# A minibinder for adenosylmethionine decarboxylase

The target is adenosylmethionine decarboxylase from Pseudomonadota.

Target sequence: MTERLPPIVPPGQHLLIDFWGARHLTDLSRIEKALREAAEACGATILKLMLHGFGEGAGITGVAILAESHISIHTWPELDYAALDIFMCGACDPQKALPCLRAHFEPSTESIISHRRGGTSAQAIK

Starting binder sequence: GNSADSAASRREMIALTEEGMAAISELDERGKVPEARLRRLWHRLISALVYDDDEEEIRRVARELRRLLAAS

Structure prediction before any mutation:
């Protein structure tokens, strides 16, 4: 496993996060805080954070751009659902963002798929 | 990519995306462009920046947004 040459892309870890029964999905300032805290938990520096809410009752979409990483979010308040993805390069561990994201969004259930970048890996379905 | 050209390109892509998102926010506030269209333009910007590394797509969306601002 570790003896295979990596592909030419930089190594990293990608989390695909689904939160169901989630709260605070239209609160732009709270979501901004959640993304900043998630980046800090991973030891990452935010270069730019861009969020937008599309009117009353609609969800929020956005992205935190980190040096060689990102956190993105889309919320569907009509479904109590949020989808986030976190990609981190190098020594950063995106798993460290999960406790603060859970604390901010308070999901009833979740699905988290971890995908190693820079190679092929089997994914566990949960 | 760690070349100076790649770093400058990425900074330019981020700046264009930020300008595009500000334009989307302004158009949304004016209320003359359907929200569904603005949402699609936003998703195009994010995808181009984050997943596709596609500067030309960002520029296309930015031009569309500038045109919409001028027309509204």
């Amino acid at each position: 496993m570790t003896e295979r040459l990596p592909p030419i892309v930089p190594p990293g870890q990608h989390l695909l996060i689904d939160f169901w029964g989630a709260r605070h999905l239209t609160d732009l300032s709270r979501i901004e805080k959640a993304l900043r805290e998630a980046a800090e938990a991973c030891g990452a520096t935010i270069l730019k954070l861009m969020l937008h809410g599309f009117g009353e009752g609609a969800g929020i979409t956005g992205v935190a751009i980190l040096a060689e990483s990102h956190i993105s979010i889309h919320t569907w308040p009509e479904l109590d659902y949020a989808a986030l993805d976190i990609f981190m390069c190098g020594a950063c561990d995106p798993q460290k963002a999960l406790p603060c994201l859970r604390a901010h969004f308070e999901p009833s259930t979740e699905s988290i798929i971890s995908h190693r970048r820079g190679g092929t890996s089997a994914q566990a379905i949960k | 990519g760690n070349s100076a050209d790649s770093a400058a390109s990425r900074r330019e892509m981020i700046a264009l995306t930020e300008e595009g998102m500000a334009a989307i926010s302004e158009l949304d506030e004016r209320g003359k462009v359907p929200e569904a269209r603005l949402r699609r333009l936003w998703h195009r910007l994010i995808s181009a920046l984050v997943y596709d590394d596609d500067e030309e797509e960002i520029r296309r969306v930015a031009r569309e947004l500038r045109r919409l601002l001028a027309a509204s």

All structures and outcomes here are computed rather than measured.

Trial 1. In the R10A, R39E variant, predicted recognition of the target roughly equals that of the starting binder. The binder's Arg10 only grazes the target, so alanine gives up little, and glutamate at position 39 still rests against target Phe54. The starting sequence remains the working design.

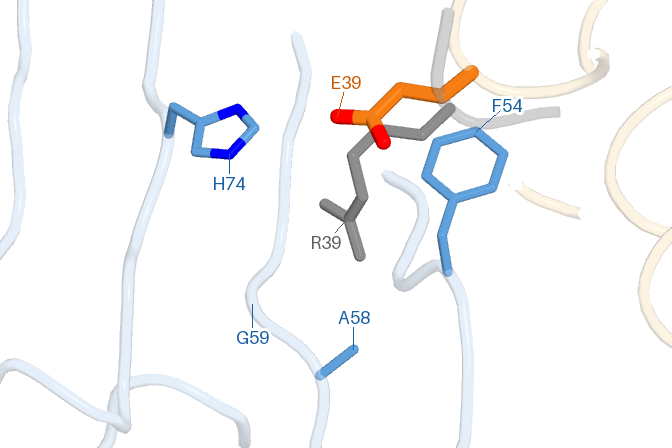
R39E near target Phe54 and His74, with the old side chain gray, the new one orange and target residues blue. The close-ups each come from a single predicted structure, whose polar contacts are dashed; the discussion ignores those that don't recur across predictions.

Trial 2. Applied together, T17Y, L38Y and W42V are predicted to be detrimental to binding. In the working design, Thr17 brushes target Met50, Leu38 meets target Phe54, and Trp42 covers target Leu51, His52, Phe54 and Thr61. The variant has no reliable modelled placement, so a hollow left by valine or crowding by the tyrosines is only a guess.

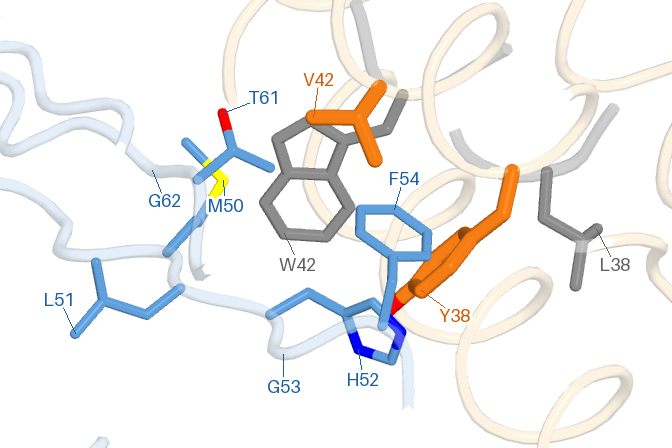
W42V and L38Y laid onto the earlier design's pose, near target His52, Phe54 and Thr61.

Trial 3. R39Y with W42N gives weaker predicted binding than the working design. Both original side chains lean on target Phe54, and the variant cannot be placed with confidence. A small polar asparagine may suit this aromatic patch poorly, but its effect cannot be separated from the tyrosine's.

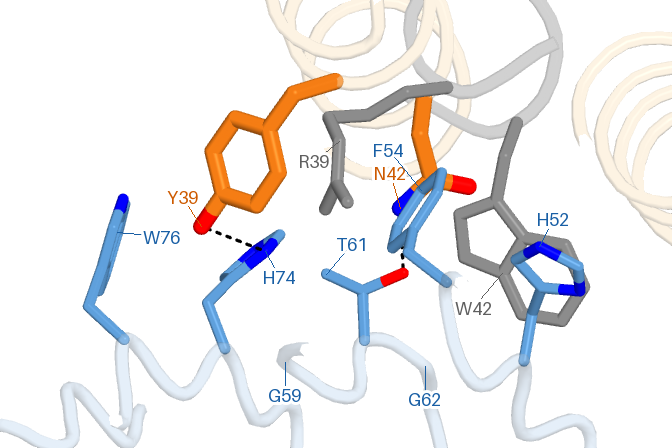
W42N and R39Y near target His52, Phe54, Thr61 and Trp76.

Trial 4. The model says E18K with D28N weakens the interface. Binder Glu18 forms a salt bridge with target Lys48, and binder Asp28 hydrogen-bonds to target His52. The new contacts are uncertain, but putting one lysine opposite another plausibly turns attraction into repulsion.

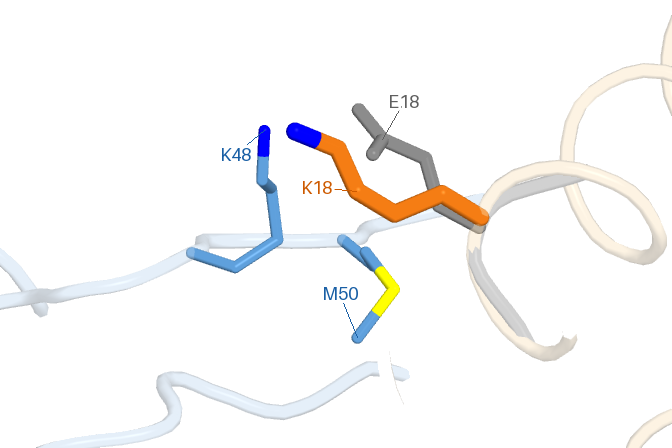
E18K laid onto the earlier design's pose, beside target Lys48 and Met50.

Trial 5. Once W42L is in the sequence, affinity is expected to be higher. Leucine keeps the packing against target Phe54 and Thr61, while giving up tryptophan's hydrogen bond to that threonine and its reach to target Leu51 and His52. Binder Met21 now meets target Leu51, suggesting that a less bulky hydrophobic residue lets its neighbors settle in. W42L enters the working design.

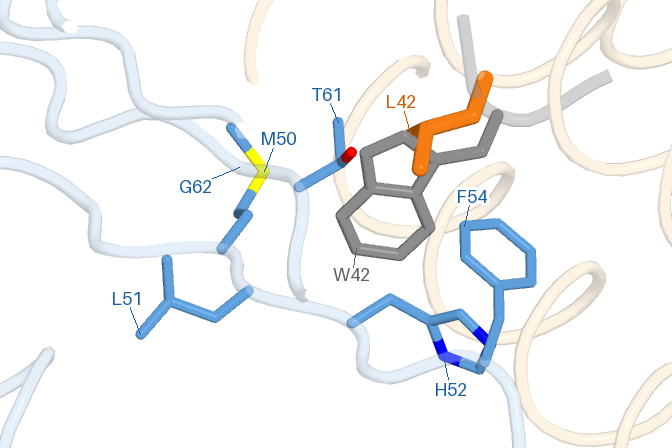
W42L among target Leu51, His52, Phe54 and Thr61.

Trial 6. In the I46Y variant, predicted recognition is poorer than in the working design. Binder Ile46, on helix 2, lies against Gly62 and Val63 of a target strand. No dependable arrangement emerges with tyrosine, which may be too large for so close an approach to the backbone.

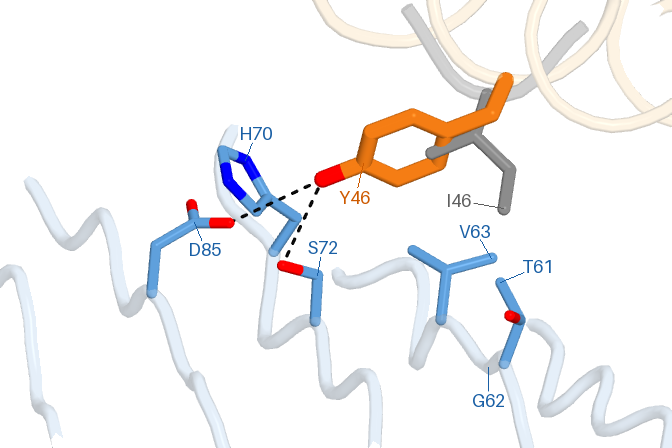
I46Y near target Gly62, Val63 and His70.

Trial 7. Applied to this binder, H43F is predicted to be about neutral for binding. Either ring sits against target His74, so the contact seems not to require histidine's polar atoms. The working design keeps His43.

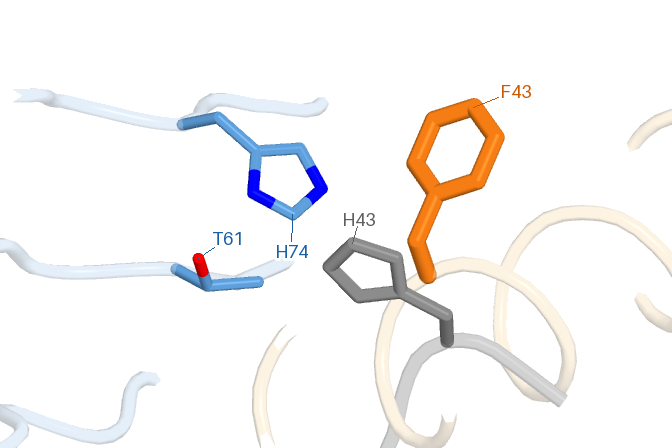
H43F beside target Thr61 and His74.

Trial 8. Compared with the working design, M21F with Y51E is predicted to bind far more strongly. On binder helix 1, Phe21 keeps methionine's contacts with target Met50 and Leu51 and extends to His52, Gly62 and Val63. Binder Glu51 replaces tyrosine's hydrogen bond to target Asp85 with a nearby like charge. The ring's broader coverage of the strands looks the likelier source of the gain, although neither mutation is tested alone. Both are carried forward.

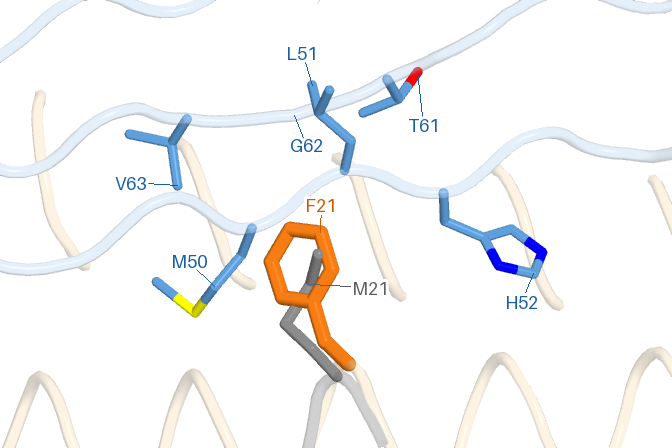
M21F among target Met50, Leu51, His52, Gly62 and Val63.

Trial 9. According to the model, E19S with L42F weakens the interface. Binder position 19 makes no lasting contact in either form. Phenylalanine at 42 adds a contact with target His52, but the binder's Phe21 and Ile24 lose theirs, hinting at competition for that residue. The pair is set aside.

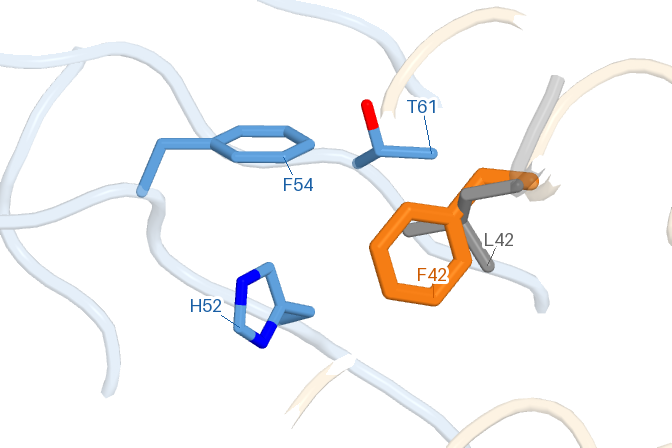
L42F beside target His52, Phe54 and Thr61.

Trial 10. With R10K and F21D in the sequence, expected affinity is far lower. The variant finds no convincing position on the target. Lysine preserves the charge of the binder's lightly engaged Arg10, so suspicion falls mainly on aspartate, which puts a charge where the ring covered target Met50, Leu51 and Val63.

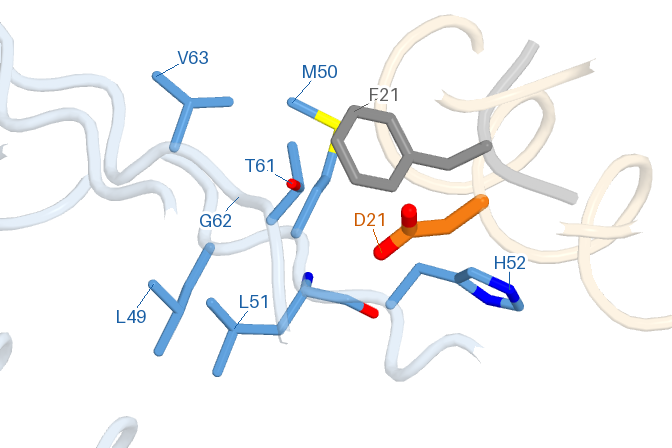
F21D laid onto the earlier design's pose, near target Met50, Leu51, His52 and Val63.

Trial 11. In the E12R, L42F, L49A variant, predicted recognition improves over the working design. Binder Phe42 again meets target His52, Phe54 and Thr61, position 12 has no steady contact, and alanine at 49 gives up leucine's packing against target Ile65. Elsewhere, binder Arg10 gains a hydrogen bond to the backbone of target Ala67, and binder Ile14 and Leu38 pick up target Leu47 and Phe54, respectively, while some other contacts lapse. Unlike in trial 9, binder Phe21 retains target His52. The effect of L42F may therefore depend on its companions, and no single mutation can be credited. All three are kept.

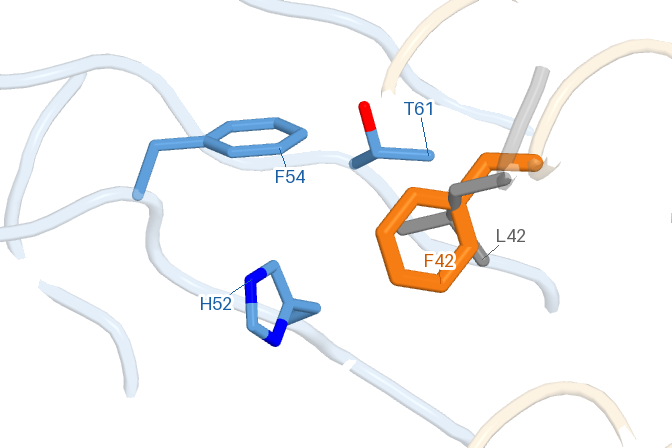
L42F with target His52, Phe54 and Thr61.

Trial 12. Applied together, R10E and V50L are predicted to harm binding. Binder Arg10 hydrogen-bonds to the backbone of target Leu66, Ala67 and Ser69, whereas glutamate lies against target Leu47. Leucine at 50 keeps target His70 and adds Ile65. Lost hydrogen bonds, the reversed charge or leucine's extra bulk could each contribute.

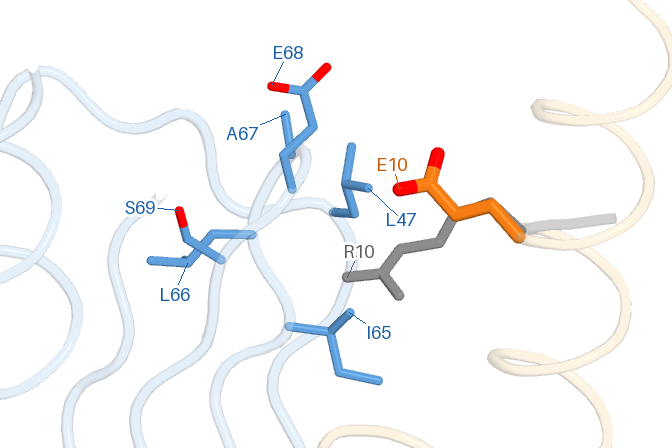
R10E near target Leu47, Leu66, Ala67 and Ser69.

Trial 13. Against the working design, R10L with R39Q is computed to bind far more weakly. Leucine at 10 also trades the backbone hydrogen bonds for target Leu47. Glutamine at 39 keeps target Phe54 but loses arginine's packing against target Trp76 and its hydrogen bond to the backbone of Thr75. Binder Arg39 lacked these extra contacts in trial 1, which may explain why it was replaceable there.

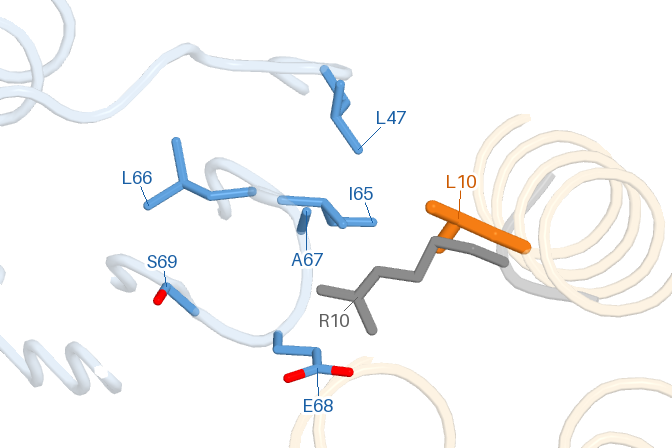
R10L near target Leu47 and the stretch from Ile65 to Ser69.

Trial 14. The model says L65A with S72Q strengthens the interface. Binder position 65 lies in helix 3 and position 72 ends the chain, and neither holds a target contact before or after. Binder Ile46 regains target Gly62, while binder Arg10 loses its bond to target Ser69. These shifts do not clearly explain the result. Both mutations join the working design.

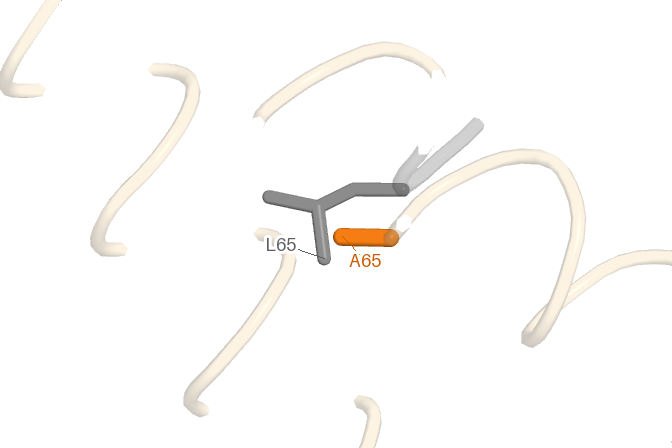
L65A, with no target residue close enough to be drawn.

Trial 15. Once D28R, L38Y and I46H are in place, affinity is predicted to be far lower. The original side chains hydrogen-bond to target His52, touch target Phe54, and cover target Gly62 and Val63, respectively. The variant's placement is too uncertain to show new contacts. Each replacement is larger, so crowding is plausible, as in trials 2 and 6.

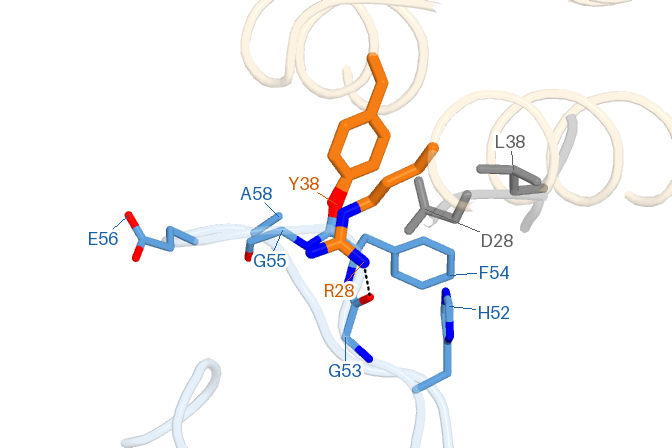
D28R and L38Y near target His52, Phe54 and Glu56.

Trial 16. In the R10I variant, predicted recognition is about equal to that of the working design. Isoleucine loses arginine's hydrogen bond to the backbone of target Leu66 and only skims target Leu47, while binder Met13 gains target Ile65. This tolerance suggests that R39Q mattered in trial 13, though the background and the replacement at 10 both differ. The working design keeps Arg10.

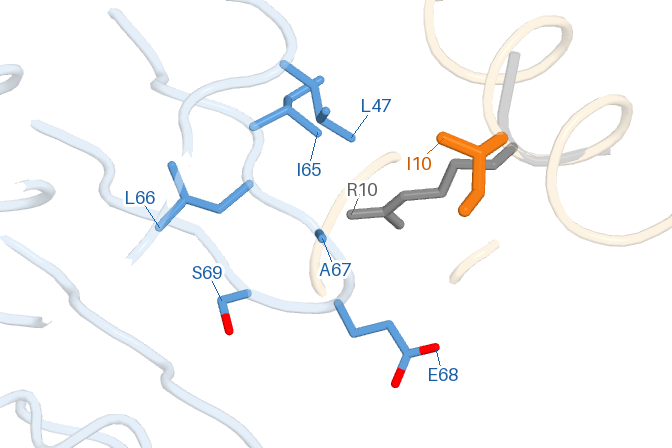
R10I near target Leu47, Ile65 and Leu66.

The best design overall comes from trial 14 and is predicted to bind far better than the start, with a confidently modelled interface. Relative to the start, it carries E12R, M21F, W42F, L49A, Y51E, L65A and S72Q.

Final binder sequence: GNSADSAASRRRMIALTEEGFAAISELDERGKVPEARLRRLFHRLISAAVEDDDEEEIRRVAREARRLLAAQ

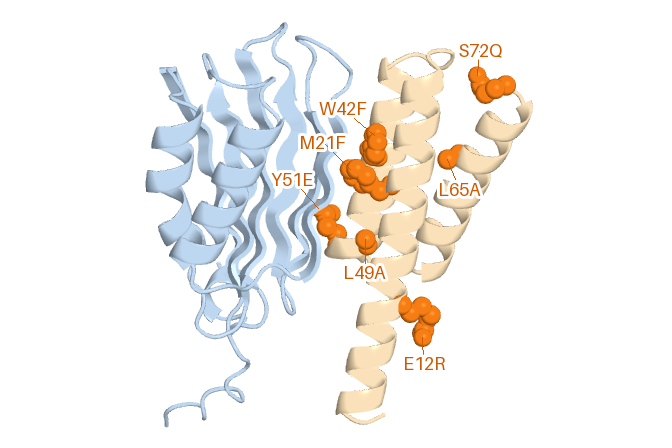
The final complex, with the target pale blue, the binder pale orange and side chains that differ from the start as orange spheres.

The predictions favor a binder whose first two helices lay hydrophobic side chains across the target's strands and neighboring Phe54. At the center, they favor phenylalanine at binder position 21 over target Met50, Leu51 and His52, leucine or, in a suitable background, phenylalanine at 42 against target Phe54 and Thr61, and isoleucine at 46 over target Gly62 and Val63. Binder Ile14, Leu38 and Val50 extend this surface.

Around that center, the favored design pairs binder Glu18 with target Lys48, binder Ser25 and Asp28 with target His52, and binder Arg39 with target Thr75 and Trp76. Binder position 10 accepts arginine or isoleucine, and 43 accepts histidine or phenylalanine. The predictions disfavor tyrosine at 46. Less certainly, because these come only in combinations, they disfavor aspartate at 21, valine or asparagine at 42, tyrosine at 38, glutamine at 39, histidine at 46, and charge reversals at 10, 18 and 28.